Biochemist: The target is a SnoaL-like domain-containing protein from Gordonia: MSSPASTTLVDSFYAAYNEHAAAVAAGLYAADGLHRDLASGVTASGRDEIARSLAGFVSRMGNARWAVTELLGRDDRFAVHYELTGEWALRDGDVCPVRLPGIHVFILGDGMIRETMDFWSSAEFVRQIGGV

The starting binder is a nanobody: QVQLVETGGGLVQAGGSLRLSCAASGNIFSTSIVGWYRQAPGKQRELVAAIISTGRTYYADSVQGRFTISRDNAKNAVYLQMNSLTPEDTAVYFCNAARTNVRKGSDYYSYWGQGTQVTVSS

In silico complex, binder last:
Amino acid sequence: MSSPASTTLVDSFYAAYNEHAAAVAAGLYAADGLHRDLASGVTASGRDEIARSLAGFVSRMGNARWAVTELLGRDDRFAVHYELTGEWALRDGDVCPVRLPGIHVFILGDGMIRETMDFWSSAEFVRQIGGV
Amino acid sequence: QVQLVETGGGLVQAGGSLRLSCAASGNIFSTSIVGWYRQAPGKQRELVAAIISTGRTYYADSVQGRFTISRDNAKNAVYLQMNSLTPEDTAVYFCNAARTNVRKGSDYYSYWGQGTQVTVSS
Repeated sequence: MSSPASTTLVDSFYAAYNEHAAAVAAGLYAADGLHRDLASGVTASGRDEIARSLAGFVSRMGNARWAVTELLGRDDRFAVHYELTGEWALRDGDVCPVRLPGIHVFILGDGMIRETMDFWSSAEFVRQIGGV
Repeated sequence: QVQLVETGGGLVQAGGSLRLSCAASGNIFSTSIVGWYRQAPGKQRELVAAIISTGRTYYADSVQGRFTISRDNAKNAVYLQMNSLTPEDTAVYFCNAARTNVRKGSDYYSYWGQGTQVTVSS
């Protein structure tokens, strides 16, 4: 199993994510840290972009909650299987509940997050919000 | 259930100082992200300061350099020192403590206090 020091950053990441505390979450990263969304291909580089990316997402995904189901890895590399739930804001103010499995890969270093990669299915998301 | 209680709010003149305290009924602060949030009438609640379990701190731009968050694990308390207050700092201030334990799955908790009023008169 990974050491307690290594998983403290991952614990803090999900605590900040689940509180929607975007500035706190971004602050866990190195100043030149990266968050990569592998479904969209978008990379947020640096703390300001990372904070804005999370803040923007939670403004559209009401009650967003990342439930961790499994943590794999050790030292400074982890893969975390999560299930994201929330209410996605549709045009005209309606909301659509979603439940989306995904994986965050963490690359840590020097007591900070160097990079996160977020693997999830945009096709499954589109299916849930009314795509056919 | 852990309870959080904020104290130290009140009425103060612009330029003054206040110190807010947050006490917990259980020993949770050493392993949590602890945040001070504020909500002015008609506005959304906003994070003003946070301290994570390693002691690293974070501040909103609007309070940077004026507010200081600190934690005393021995007293099981978290504080917000607020200096150079302005009327724009008028709000109800809330303490929050939150934690996820990824080793135990999604063992998540989030506790909020009831808030303490801070009023800054011009």

Where do they meet?

Structural biologist: On the target's helices from Thr8 to Leu28 and the strand around Arg65 to Val68. The binder's CDR1 and CDR2 rest on the helices, while CDR3 surrounds target Glu19 and reaches the strand. Numbering is sequential along each chain, with no antibody scheme. All structures and outcomes here are computed, not measured.

Biochemist: Does the T100A variant lose or gain affinity relative to the start?

Structural biologist: It gains predicted affinity and becomes the parent. In CDR3, Thr100 rests against target Tyr14, whereas alanine also touches Asp11 and Ala15. The smaller side chain may let the loop settle closer to the helix.

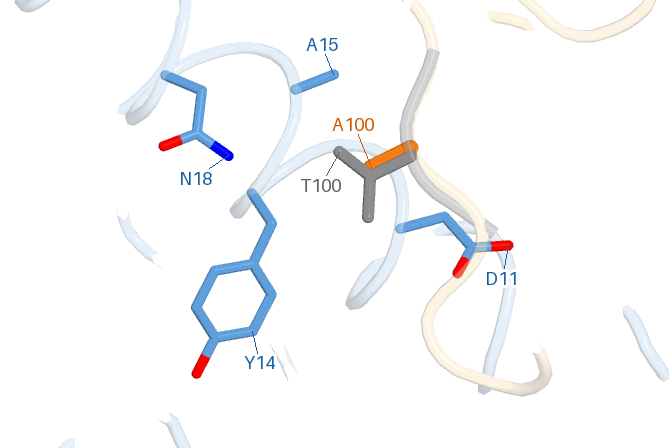
T100A, with the old side chain gray, the new one orange, and target Asp11, Tyr14, Ala15 and Asn18 blue. Dashes in these pictures mark polar contacts in a single prediction; some don't hold up in repeat predictions, and the text doesn't count them.

Biochemist: Describe the change in affinity from N96Y.

Structural biologist: Predicted affinity falls, so the parent stays. Asn96 in CDR3 hydrogen-bonds to target Glu19, but tyrosine only leans against it, probably a poor exchange for a carboxylate.

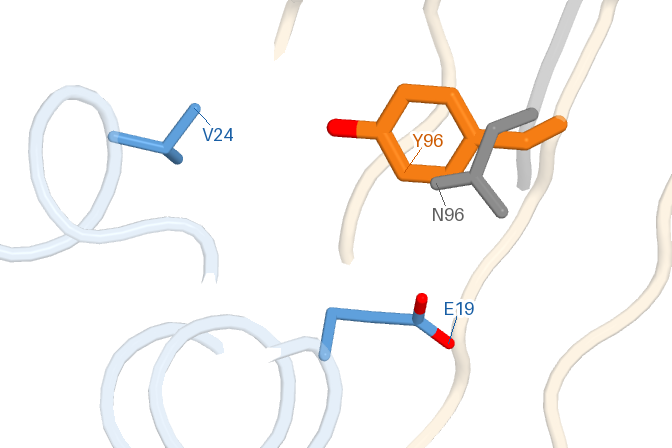
N96Y beside target Glu19 and Val24.

Biochemist: Does binding survive S110F intact?

Structural biologist: No, it is predicted to weaken sharply. Ser110 in CDR3 also hydrogen-bonds to target Glu19. The variant cannot be placed reliably, but replacing a hydroxyl with a bulky ring plausibly disrupts that polar spot.

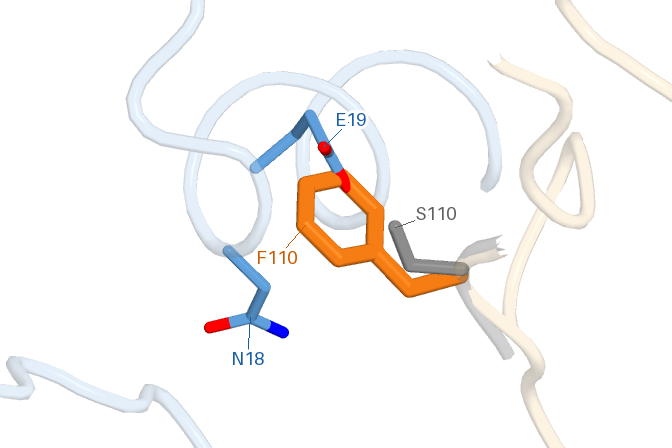
S110F laid onto the parent's pose, near target Asn18 and Glu19.

Biochemist: Characterise the outcome of S53N+A100T+Y108V.

Structural biologist: Improved binding is predicted, making this the parent. In CDR2, Ser53 only grazes the target, while asparagine hydrogen-bonds to its Ser12. The restored Thr100 touches target Asp11 and Ala15. Val108 makes no lasting contact, giving up tyrosine's bond to target Glu19 and its packing against Ala15, Asn18 and Arg65.

Elsewhere, binder Tyr109 picks up target Asn18, and binder Lys104 gains contact with Ala67 and a salt bridge to Glu83. Binder Val102 lets go of Val10 and Asp11. These rearranged CDR3 contacts may help, but no single mutation can take the credit.

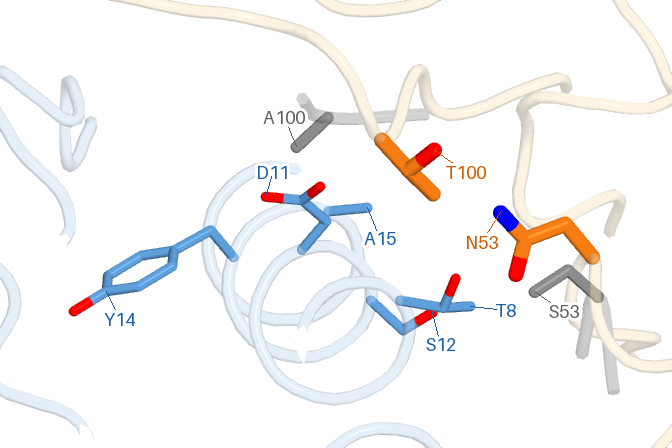
A100T and S53N with target Thr8, Asp11, Ser12, Tyr14 and Ala15.

Biochemist: Against that parent, does N96K lose or gain affinity?

Structural biologist: It loses heavily in the prediction, with no dependable placement. Lysine could complement target Glu19 in charge, so I suspect asparagine's length and hydrogen-bond geometry matter more.

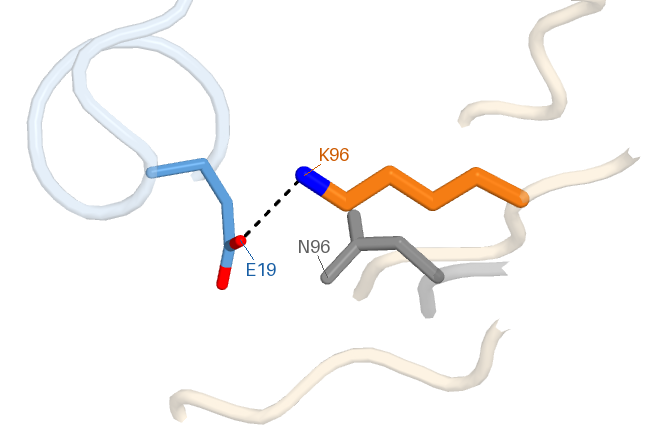
N96K beside target Glu19.

Biochemist: How does affinity change with R103M+Y109G+S110D?

Structural biologist: Predicted affinity falls steeply, and the binding mode is uncertain. In the parent, Arg103 forms a salt bridge with target Asp11, and Tyr109 lies against target Asn18 and Arg65. Both side chains go, and Asp110 would put an acid beside target Glu19. Any of these could hurt.

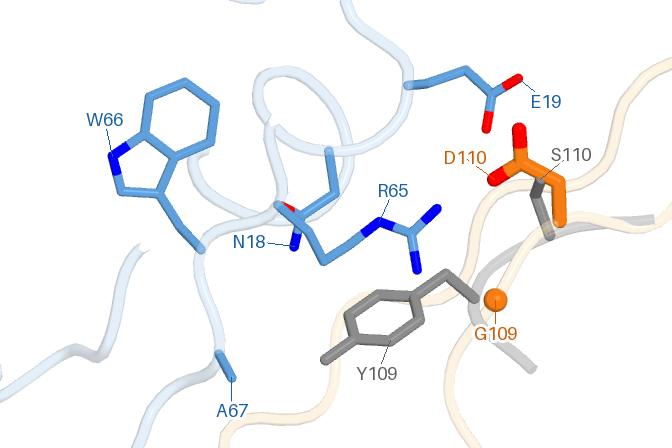
Y109G and S110D laid onto the parent's pose, near target Asn18, Glu19 and Arg65.

Biochemist: Does binding survive I52Y+R56V+N96R?

Structural biologist: No, modelled binding is far weaker, with no trustworthy complex. In the parent's CDR2, Ile52 touches target Leu28, and Arg56 hydrogen-bonds to the backbone of target Gly27 and Gly111, which valine's side chain cannot do. Binder Asn96 goes too, so the causes are inseparable.

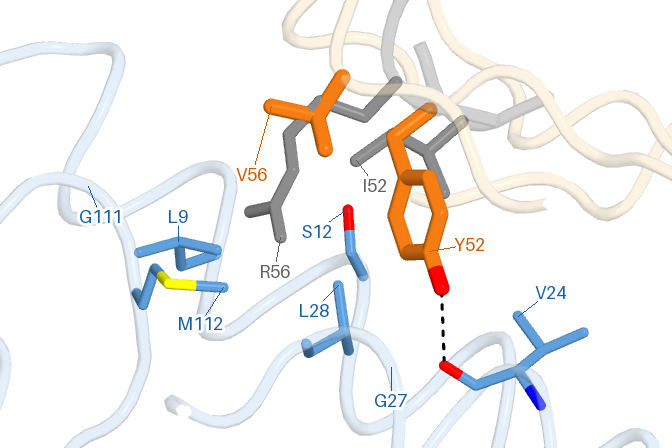
I52Y and R56V with target Val24, Gly27, Leu28 and Gly111.

Biochemist: Characterise the outcome of Y109R.

Structural biologist: Severely impaired binding is predicted. Arginine still touches target Arg65, but loses tyrosine's contact with Asn18 and brings positive charges together, so repulsion is a likely cause. Binder Lys104 also loses target Ala67 and Glu83, and binder Tyr58 loses Val24.

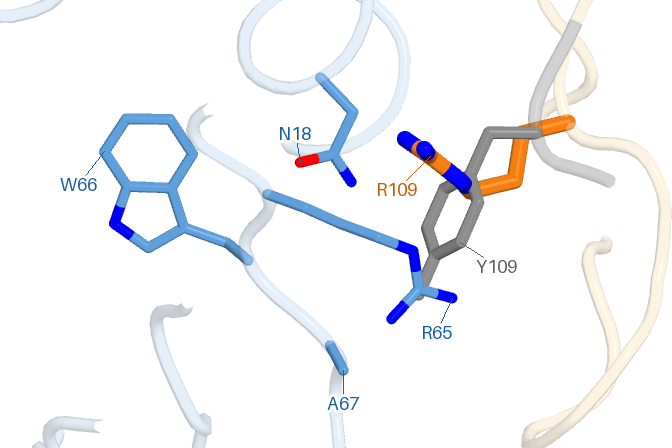
Y109R with target Asn18, Arg65, Trp66 and Ala67.

Biochemist: Does the N96A variant lose or gain affinity?

Structural biologist: It loses much of its predicted affinity and has no convincing placement. Alanine is unlikely to crowd anything, which suggests that the missing amide's contact with target Glu19 is itself valuable.

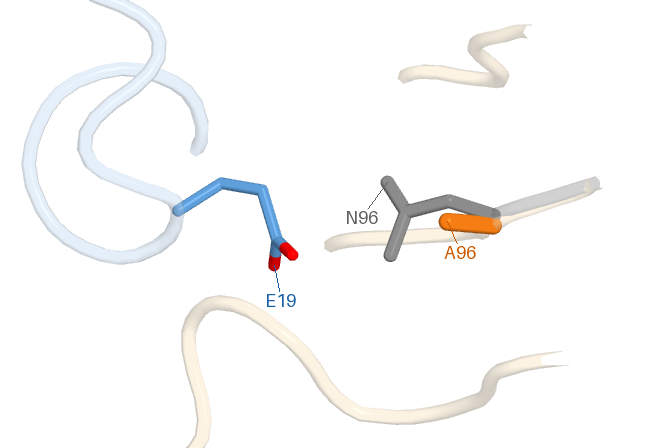
N96A laid onto the parent's pose, beside target Glu19.

Biochemist: Describe the change from S110I.

Structural biologist: Predicted affinity drops sharply. The new contacts are uncertain, but isoleucine, like phenylalanine, adds nonpolar bulk and cannot supply serine's hydrogen bond to target Glu19.

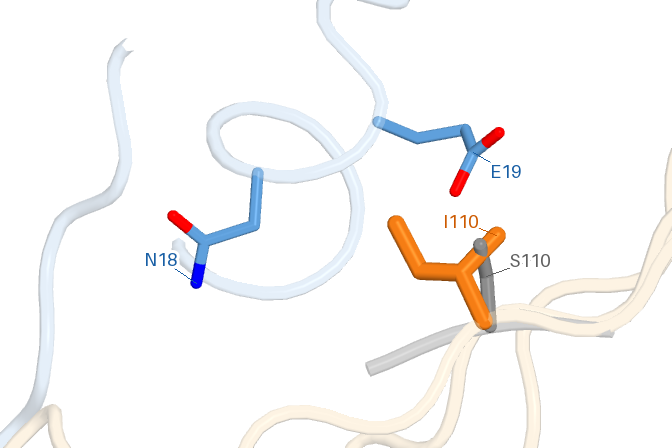
S110I laid onto the parent's pose, near target Asn18 and Glu19.

Biochemist: Does binding come through R99G+V108Y+Y109E intact?

Structural biologist: No, it is expected to weaken greatly. Binder position 99 only brushes target Ala15 either way. Tyr108 recovers its earlier contacts, including the bond to target Glu19, but Glu109 makes no steady contact, even with the oppositely charged target Arg65.

Binder Val102 returns to target Val10 and Asp11, while binder Lys104 loses Ala67 and Glu83. Binder Arg56 loses target Gly111 and sits near the like-charged Arg47. Another bond to Glu19 apparently cannot offset all that.

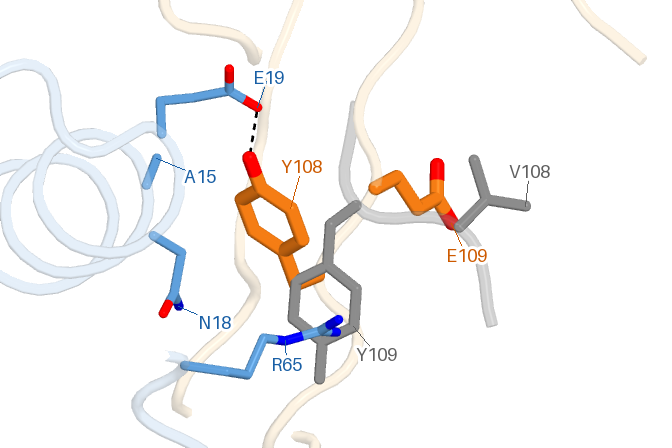
V108Y and Y109E, with the parent laid onto the new pose, near target Ala15, Asn18, Glu19 and Arg65.

Biochemist: What is the outcome of R99G+K104L+Y109E?

Structural biologist: Greatly impaired binding is predicted, without a reliable structure. Leucine cannot make Lys104's salt bridge to target Glu83, and the ring of binder Tyr109 is gone again. Glycine might also loosen the loop, so the blame is unclear.

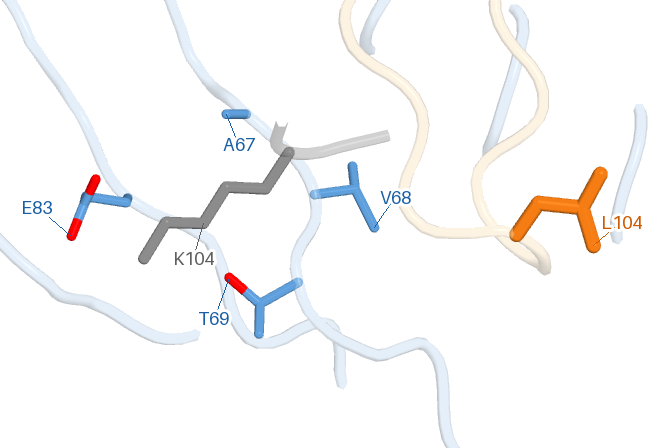
K104L laid onto the parent's pose, near target Ala67, Val68, Thr69 and Glu83.

Biochemist: Is I33L+A98F+S110V a loss or a gain?

Structural biologist: A large predicted loss, with the placement unresolved. In CDR1, Ile33 nestles among target Ser12, Ala15, Ala16 and Val24, while Ala98 in CDR3 meets target Ala15 and Glu19. Reshaping them may spoil the fit, though losing binder Ser110 could be enough alone.

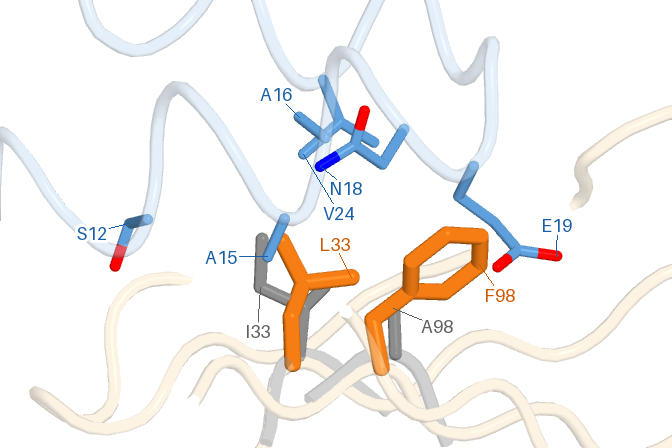
I33L and A98F laid onto the parent's pose, near target Ser12, Ala15, Ala16, Glu19 and Val24.

Biochemist: How does affinity respond to T100N?

Structural biologist: Predicted affinity falls a long way. Asparagine keeps target Ala15 but trades Asp11 for Tyr14. Again, binder Lys104 loses its salt bridge, Arg56 loses target Gly111, and binder Val102 returns to the helix. Alanine touches Tyr14 too, so that contact doesn't explain the loss; perhaps this position needs something compact.

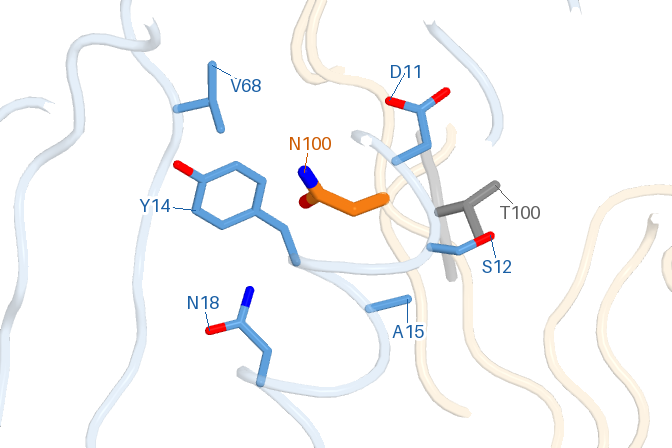
T100N with target Asp11, Ser12, Tyr14 and Ala15.

Biochemist: Does binding survive N53I+R56E+R99Y?

Structural biologist: No, computed binding weakens markedly and the binder shifts. Ile53 touches target Thr8 instead of bonding to Ser12, Glu56 loses arginine's backbone hydrogen bonds, and Tyr99 only skims target Asp11 and Ala15. Binder Thr100 and Val102 gain helix contacts, but Lys104 loses its salt bridge and Tyr109 loses target Asn18. The lost polar contacts may outweigh the gains.

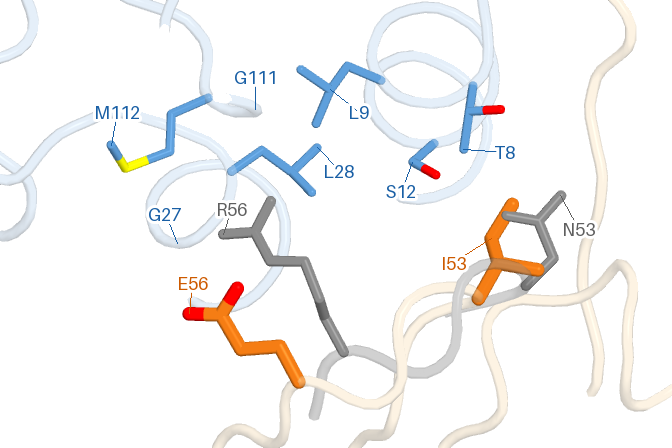
R56E and N53I with target Thr8, Ser12, Gly27 and Gly111.

Biochemist: Characterise the outcome of Y58Q.

Structural biologist: Strongly impaired binding is predicted. Tyr58 in CDR2 lies against target Ala23 and Val24. Glutamine bonds to the Ala23 backbone and touches Val24 and Gly27, while binder Asn53 gains target Thr8. These contacts don't explain the drop, though a broad ring may cover this patch better.

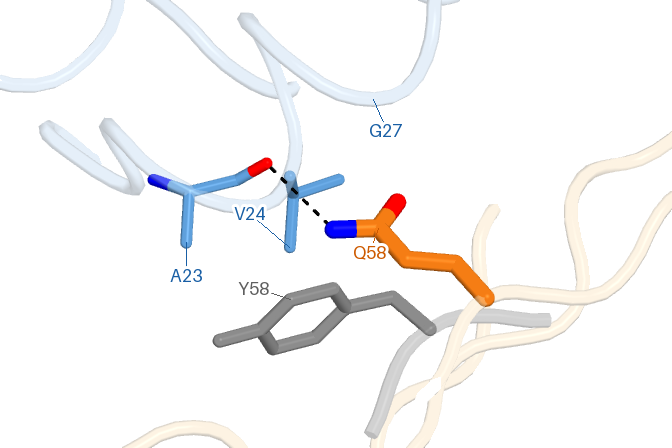
Y58Q with target Ala23, Val24 and Gly27.

Biochemist: Which design comes out best overall?

Structural biologist: The one carrying S53N+Y108V, with position 100 back at threonine. It is predicted to bind better than the start, with moderate confidence in its interface: QVQLVETGGGLVQAGGSLRLSCAASGNIFSTSIVGWYRQAPGKQRELVAAIINTGRTYYADSVQGRFTISRDNAKNAVYLQMNSLTPEDTAVYFCNAARTNVRKGSDVYSYWGQGTQVTVSS

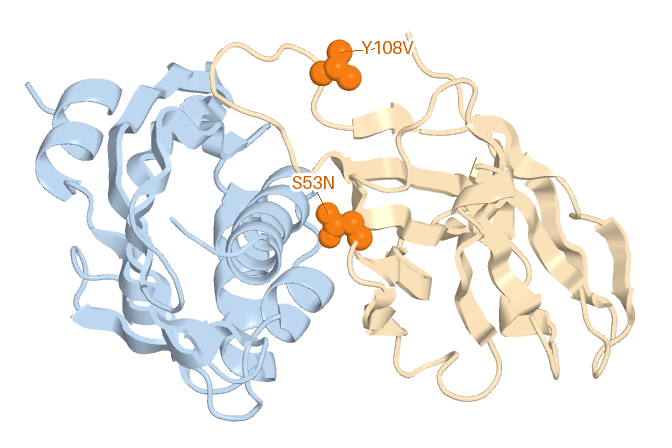
The final complex, with the target pale blue, the binder pale orange, and the S53N and Y108V side chains as orange spheres.

Biochemist: So what does this target want from a binder?

Structural biologist: The predictions favor small hydrogen-bond donors around target Glu19, namely binder Asn96 and Ser110, joined by a bond from framework Trp112. They favor a compact residue at binder position 100, and tyrosines at 58 and 109, facing target Val24 and Arg65 respectively.

Less directly, they support nonpolar packing from binder Ile33, Ile52 and Ala98, hydrogen bonds from Asn53 and Arg56, and positive charges at 103 and 104 for target Asp11 and Glu83. Those positions, like 108, change only in combinations. They argue against replacing binder Asn96, putting nonpolar bulk at 110, placing a charge at 109, or using an amide at 58 or 100.